Engineer: A tyrosine sits amid the helices of this site, with the binder's helices on either side of it. The target is a TerB family tellurite resistance protein from Myxococcia, possibly a single domain of it: MNVTLTETERLTFGALLRTLIRLGGYTTPDEQEVVHSVVADLIEVPLGGNVGDVLAALLERSAERYKDDESVRAAADEVTRPEAREAIYGALYEISATETITTGESSVLDWLAARWNIRIQNADIPAG

The starting design is a 63-residue minibinder: SNSAPFKEWPPARQRRTLAMIARSKAQLEELIEEYERTGDPDLGRRIILVGSHYLANLEAVKR

Computed backbone of the complex, before any changes:
């Protein structure tokens, strides 16, 4: 991973992920493997620890800090670094895409991309 | 936007990205088939989202 997230950035990721989990579930072993691999790439796991424990603690701390949908949306504004925005958005998209993306998941991701000025289609395409 | 060449990415990220390309292709086939059957504009928006990521990931692995 190219960026180390601040605590605020990690908590915002956790809050947005909680929203997507509510919409998508991600409960199968194959989905959980992807979630854990994505989280391990985004968040440093302490030596001897495991990503599942890191994720559970992050989701719990995020729930304590951001208690409703309005506060979760406001949390997005606390992430200002473009590279953190791109890393968090990419992680959330990859998790949501573990199964066919739903209307609810798509709406959240579209909202976030607009708010963070994420350019998907033209970011990696050569000029043409 | 990540400008590092794909071959320099961590191996786990390379594998996830290749897997995501395959999943996105399958998802687009499903979404397009359902969209042709129903005309639901929500499916159109989901197709655009998944399609945009699919194309971006295809370009990323070419670097």
């Amino acid at each position: 991973m190219n960026v180390t997230l601040t605590e605020t950035e990690r908590l915002t990721f956790g809050a947005l992920l909680r929203t997507l989990i509510r919409l998508g579930g991600y409960t199968t072993p194959d989905e959980q493997e992807v979630v854990h691999s994505v989280v391990a790439d985004l968040i440093e796991v302490p030596l001897g620890g495991n990503v599942g424990d890191v994720l559970a603690a992050l989701l719990e701390r995020s729930a304590e800090r951001y208690k409703d949908d309005e506060s979760v949306r406001a949390a997005a504004d606390e992430v200002t670094r473009p590279e953190a925005r791109e890393a968090i958005y990419g992680a959330l998209y990859e998790i949501s895409a573990t199964e066919t993306i739903t209307t609810g998941e798509s709406s959240v991701l579209d909202w976030l991309a607009a708010r963070w000025n994420i350019r998907i289609q033209n970011a990696d395409i050569p000029a043409g | 936007s990540n400008s590092a060449p794909f071959k320099e990415w961590p191996p786990a990220r390379q594998r996830r990205t290749l897997a995501m390309i395959a999943r996105s292709k399958a998802q687009l086939e499903e979404l397009i088939e359902e969209y042709e059957r129903t005309g639901d504009p929500d499916l159109g928006r989901r197709i655009i989202l998944v399609g945009s990521h699919y194309l971006a990931n295809l370009e990323a692995v070419k670097r």

Analyst: That is the target's Tyr93, touched by the binder's Met20 from helix 1 and Leu49 and His53 from helix 2. Every structure and binding effect we discuss is computed, not measured.

Engineer: Does the first candidate, S1N/P11E/A12E/L49F, give the target a stronger partner?

Analyst: Yes, a stronger one is predicted, and all four mutations carry forward. On helix 2, Leu49 touches the target's Tyr93, Ser106 and Leu109; the larger phenylalanine also reaches Ile101 and Asp110, plausibly filling this partly hydrophobic patch better. On helix 1, Glu12 gains a hydrogen bond to the target's Ser37, while Asn1 and Glu11 make little or no contact. The pose also shifts, so no single mutation earns the credit.

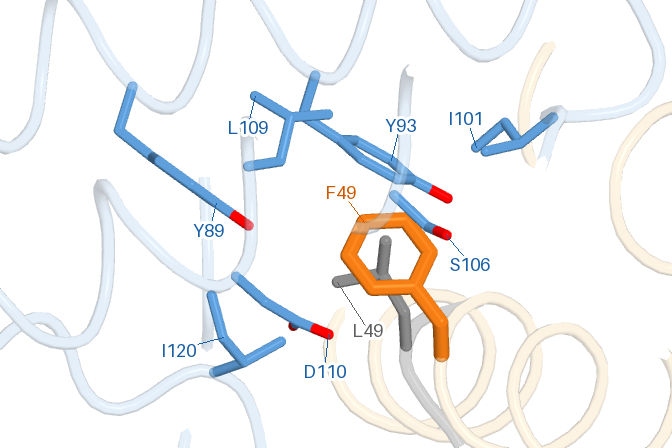
L49F beside the target's Tyr93, Ile101, Ser106, Leu109 and Asp110, with the old side chain gray, the new one orange and target residues blue. These views use one predicted model apiece and draw its polar contacts as dashes; the text counts only contacts that most of the models share.

Engineer: Suppose R13V/D42F/N57Q/R63K were present. Would the binder become poorer?

Analyst: Yes, far poorer in the prediction, with no reliable placement on the target. The binder's Arg13 and Arg63 have no lasting contacts, and on helix 2, Asp42 only grazes the target's Thr103, as Asn57 does Tyr93 and Gly128. Phenylalanine may suit the threonine's hydroxyl badly, but such faint contacts leave the loss unexplained.

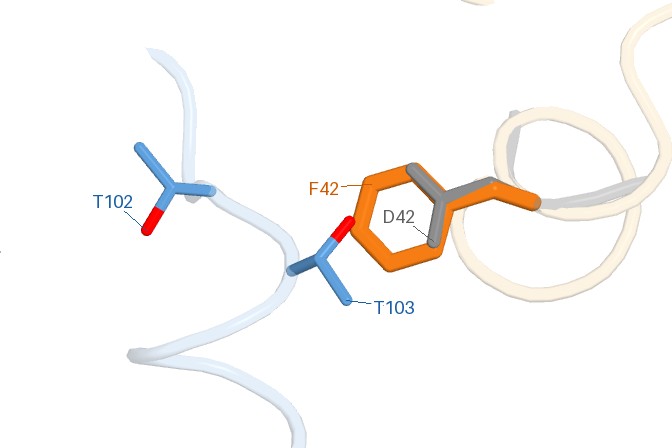
D42F laid onto the earlier pose, near the target's Thr102 and Thr103.

Engineer: Is S52D/H53Y expected to keep, gain or lose binding?

Analyst: It is likely to lose a great deal, and no dependable pose emerges. On helix 2, His53 hydrogen-bonds to the target's Tyr89 and rests against Tyr93 and Ile120, which Ser52 also brushes. Tyrosine may be too long for that space, or aspartate may put a charge beside the greasy isoleucine.

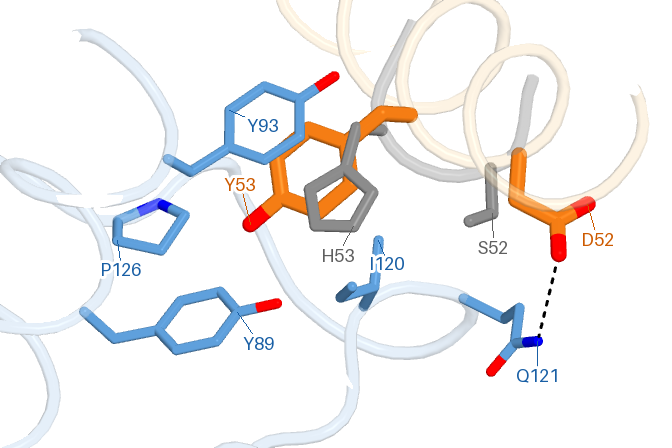
S52D/H53Y near the target's Tyr89, Tyr93 and Ile120.

Engineer: Would Q27E/L31E/V50A/S52A make a stronger partner than the best design so far?

Analyst: No, a far weaker one is predicted, its position uncertain. On helix 1, Gln27 hydrogen-bonds to the backbone of the target's Ala97 and Glu99, and Leu31 leans on Thr100. Glutamate lacks glutamine's hydrogen-bond donor, and both new charges would lie near the acidic Glu99. On helix 2, the alanines trim Val50, which touches the target's Ile101, and the marginal Ser52. Any of these could contribute.

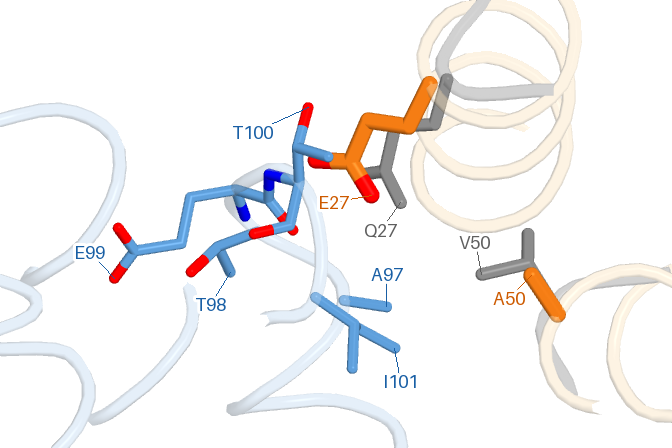
Q27E and V50A laid onto the earlier pose, beside the target's Ala97, Glu99, Thr100 and Ile101.

Engineer: With N1Q/N2F/M20L/Y35F, would binding be poorer?

Analyst: Yes, the modelled binding is much poorer. On helix 1, Met20 lies across the target's Tyr93, Glu94 and Ala97; the shorter, branched leucine misses Ala97. The binder's Arg16 also loses its hydrogen bond to Ser37. Yet other hydrogen bonds appear, and Phe2 finds the target's Ile125 and Pro126, while Gln1 and Phe35 stay clear. Methionine's reach may matter, though these mixed changes hardly explain so large a drop.

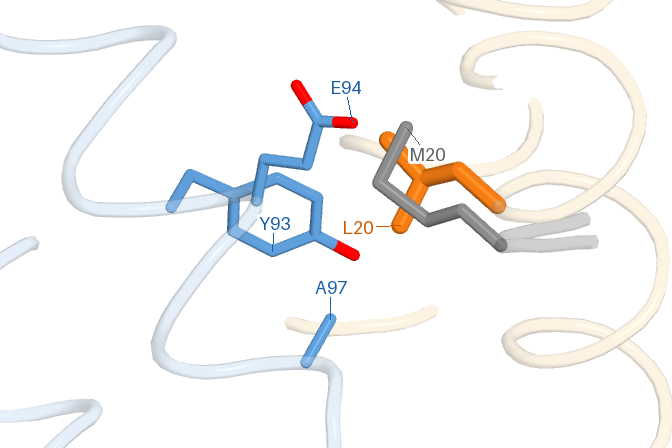
M20L against the target's Tyr93, Glu94 and Ala97.

Engineer: Should R16F/R63E keep, gain or lose binding?

Analyst: It is expected to lose heavily, without settling into a credible pose. Arg16, on helix 1, forms salt bridges with the target's Asp41 and Glu94, hydrogen-bonds to Ser37 and touches Val38. Phenylalanine offers neither the charge nor the donors. Since the binder's terminal Arg63 has no steady contact, R16F is the likelier cause, though it is not isolated.

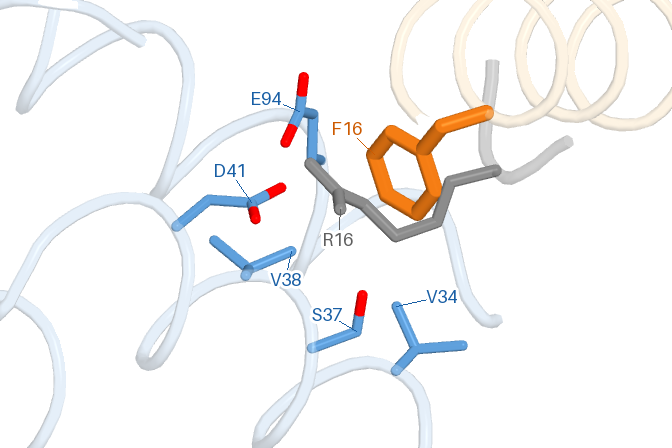
R16F among the target's Ser37, Val38, Asp41 and Glu94.

Engineer: Does A56H/E59D give the target a stronger partner?

Analyst: No, an equivalent one by prediction, so it is not kept. Late in helix 2, Ala56 only skims the target's Ile120, Gln121 and Ile125, whereas histidine sits against Ile120 and hydrogen-bonds to its backbone. The shorter Asp59 gives up a faint touch on the target's Ala123. A hydrogen bond at this edge may merely replace one to water.

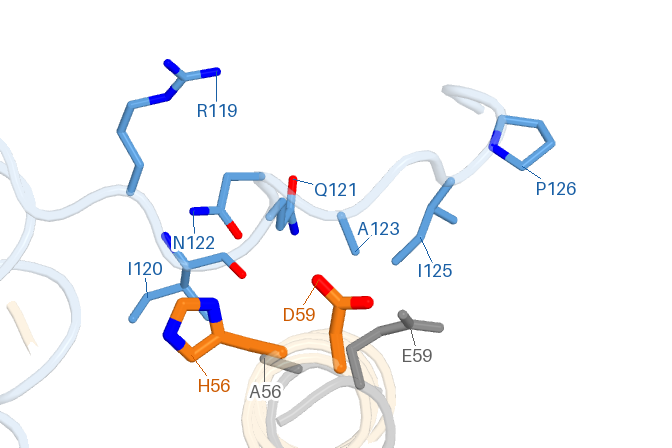
A56H/E59D near the target's Ile120, Gln121, Ala123 and Ile125.

Engineer: Suppose helix 2 carried P41E/F49R/S52D/H53Y. Would this be a poorer binder?

Analyst: Yes, far poorer as computed, with no trustworthy pose. The binder's Pro41 is not a contact, but arginine replaces the Phe49 ring with a charge beside the target's Ile101 and Leu109. That looks unfavorable, even with Asp110 nearby. However, S52D/H53Y already loses the pose without it, so the arginine's own cost is unknown.

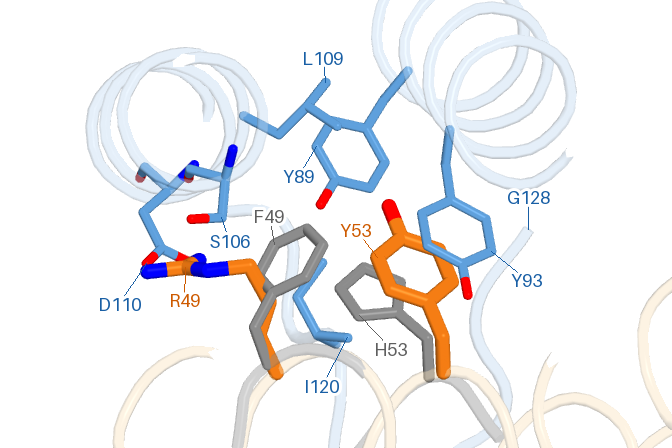
F49R and H53Y laid onto the earlier pose, near the target's Tyr89, Tyr93, Leu109 and Asp110.

Engineer: Is M20A/R23E expected to keep, gain or lose binding?

Analyst: A large loss is likely, and the binder's placement becomes doubtful. On helix 1, alanine removes most of the side chain covering the target's Tyr93, Glu94 and Ala97. Arg23 lies against the target's Thr98, and glutamate reverses its charge near Glu94 and Glu99. Lost packing and repulsion are both plausible.

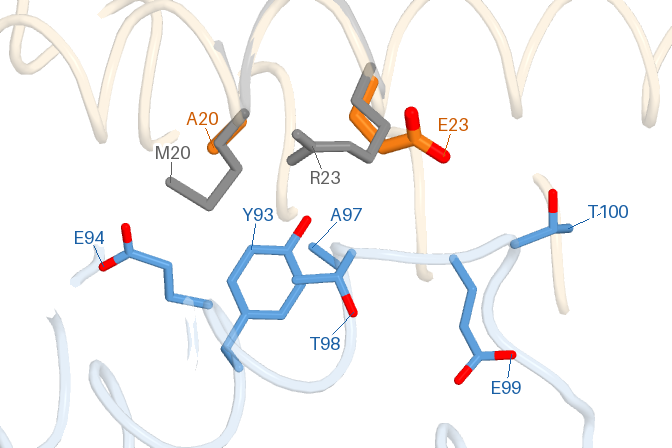
M20A/R23E laid onto the earlier pose, by the target's Tyr93, Glu94, Ala97 and Thr98.

Engineer: Would L31W alone make a stronger partner?

Analyst: No, the predicted binding is about equal, and the best design so far stands. Like leucine, tryptophan on helix 1 rests on Thr100 in the target's loop. The binder's His53 gains packing against Tyr89, but Gln27 loses its backbone hydrogen bonds to Ala97 and Glu99, so the changes may cancel.

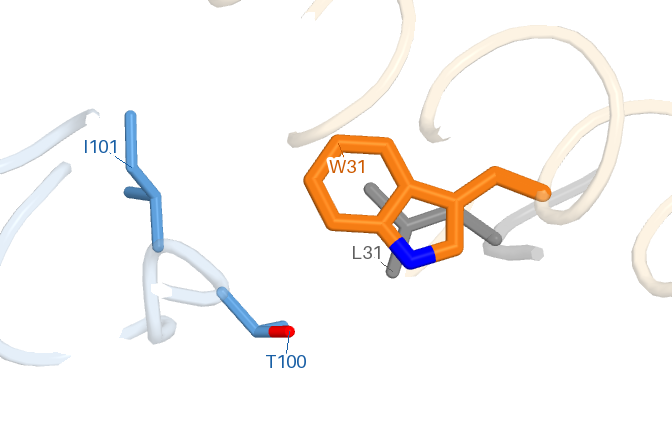
L31W beside the target's Thr100 and Ile101.

Engineer: And with L31W/S52P together, would the binder become poorer?

Analyst: No, it is predicted to be better, and both mutations carry forward. Trp31 now reaches the target's Ile101 as well as Thr100, although the binder's Gln27 and Arg46 shed some contacts. Pro52, like serine, merely brushes the target's Ile120. Since L31W alone changes little, the proline appears to matter, by itself or with the tryptophan. It might reshape helix 2, but its contacts don't explain the gain.

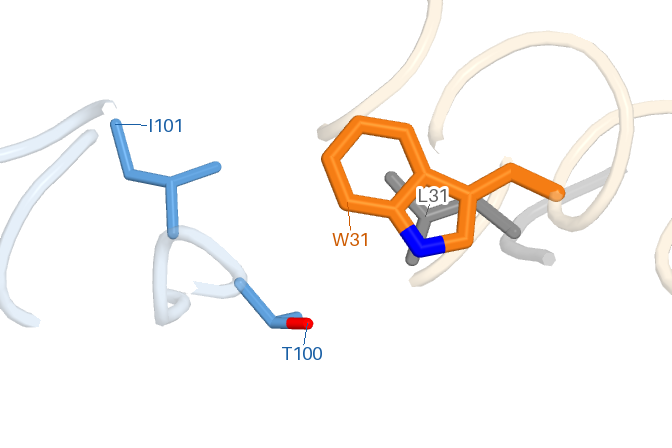
L31W, in the candidate with S52P, beside the target's Thr100 and Ile101.

Engineer: Does D42E keep, gain or lose binding?

Analyst: It is likely to gain, and it becomes the best design so far. Early in helix 2, aspartate hardly reaches the target's Thr103, whereas glutamate hydrogen-bonds to it. The charge is unchanged, so the extra methylene probably brings the carboxylate within range.

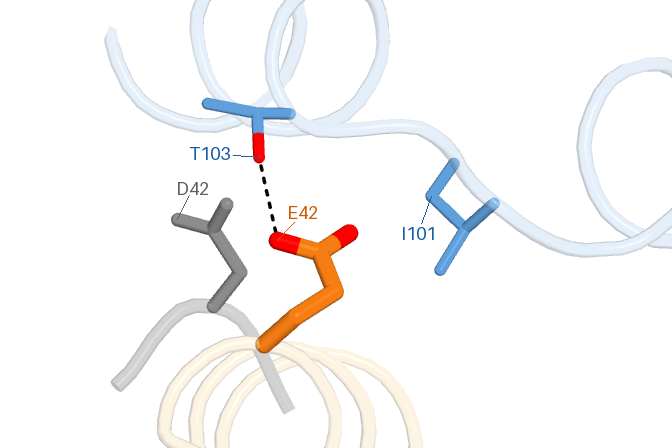
D42E near the target's Ile101 and Thr103.

Engineer: Does F49Y give the target a stronger partner?

Analyst: No, a weaker one is predicted. This helix 2 ring still meets the target's Tyr93, Ile101, Ser106, Leu109 and Asp110, so the contacts alone give no reason. The added hydroxyl gains no hydrogen bond, and partly burying it unpaired could be costly.

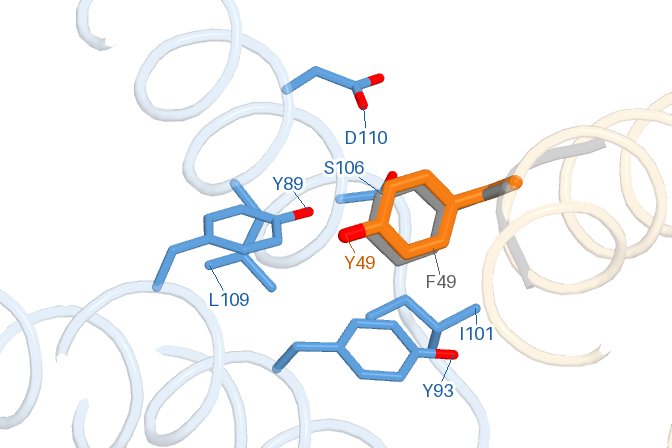
F49Y among the target's Tyr93, Ile101, Ser106, Leu109 and Asp110.

Engineer: Suppose E12S/E42I/P52Y/L55Q were present. Would binding be poorer?

Analyst: Yes, much poorer in the model. Serine on helix 1 and isoleucine on helix 2 lose the glutamates' hydrogen bonds to the target's Ser37 and Thr103. Gln55 drops leucine's faint contact with Gln121. The bulky Tyr52 does engage the target's Ile120, Gln121 and Arg119 backbone, but the pose moves, and the binder's Arg46 and Phe49 both leave Ile101. The new contacts apparently cannot repay those losses.

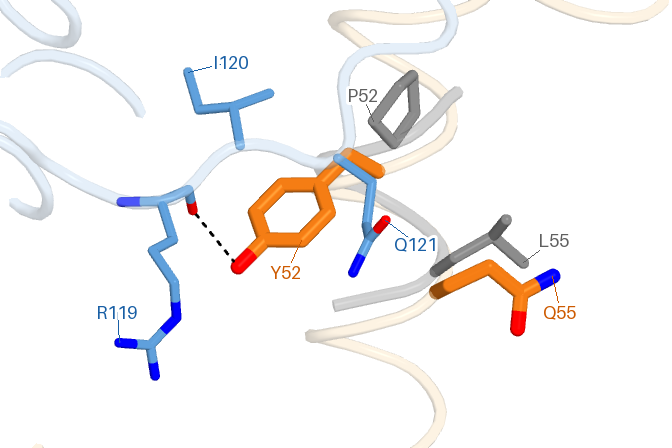
P52Y and L55Q near the target's Arg119, Ile120 and Gln121.

Engineer: Is R46K expected to keep, gain or lose binding?

Analyst: It is likely to lose binding. Arg46, on helix 2, lies along the target's Thr100 and Ile101. Lysine instead touches Thr102 and hydrogen-bonds to the Ile101 backbone, and the binder shifts. Both are positive, so arginine's length and broad, flat end probably suit this loop better.

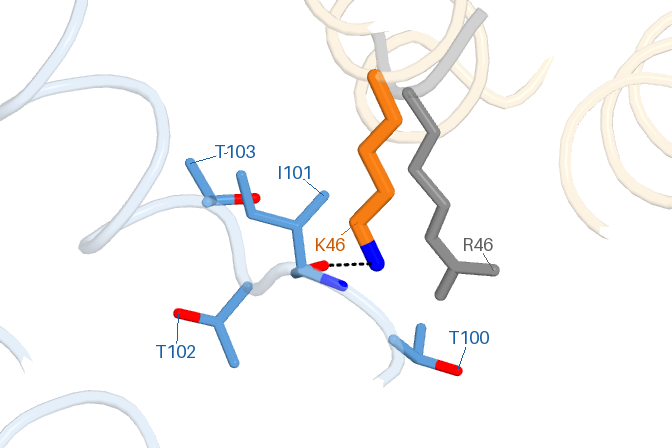
R46K along the target's Thr100, Ile101, Thr102 and Thr103.

Engineer: Would A4M/L55A make a stronger partner?

Analyst: No, a comparable one is expected, and neither mutation is kept. The binder's position 4, in its opening loop, makes no steady contact either way. On helix 2, alanine grazes the target's Gln121 just as leucine does, so bulk there seems to add little.

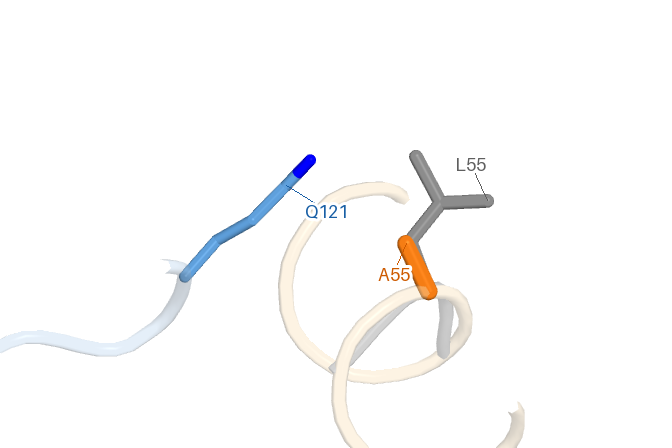
L55A near the target's Gln121.

Engineer: With R23Q, would the binder become poorer?

Analyst: Yes, far poorer by prediction. Arginine on helix 1 packs against the target's Thr98, while glutamine only skims Ala97 through Thr100. This mutation stands alone, so the loss traces to position 23. Length may matter, as may positive charge near the target's Glu94 and Glu99, though no salt bridge appears. Both ideas also fit the earlier R23E candidate.

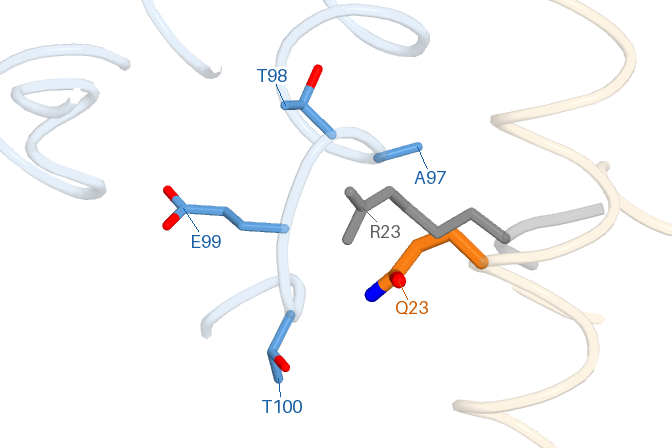
R23Q beside the target's Ala97, Thr98, Glu99 and Thr100.

Engineer: Which design comes out best overall?

Analyst: The one carrying S1N/P11E/A12E/L31W/D42E/L49F/S52P, predicted to bind far better than the start, with a confidently modelled interface: NNSAPFKEWPEERQRRTLAMIARSKAQLEEWIEEYERTGDPELGRRIIFVGPHYLANLEAVKR

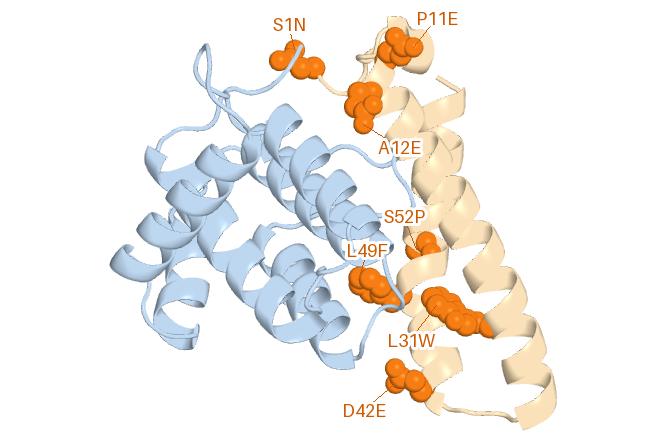
The final complex, with the target pale blue, the binder pale orange and side chains that differ from the start as orange spheres.

Engineer: What does this target want from a binder?

Analyst: On helix 1, the predictions favor Arg16 facing the target's Asp41 and Glu94, a long, flexible Met20 across Tyr93 and Ala97, and Arg23 against Thr98, with Glu12 reaching Ser37. On helix 2, they favor Glu42, long enough to bond to Thr103, Arg46 along Thr100 and Ile101, a nonpolar Phe49 ring between Tyr93, Ile101 and Leu109, and His53 bonding to Tyr89. Trp31 and Pro52 help as a pair, though neither is a firm contact in the final model.

Single mutations give the clearest predicted warnings: avoid glutamine at the binder's position 23, lysine at 46 and a hydroxyl on the ring at 49. Combined mutations suggest caution about removing the charge at 16, shortening 20, enlarging 53 or adding acids near the target's Glu99. Positions 55, 56 and 59 look more tolerant, but extra contacts at that edge bring no predicted gain.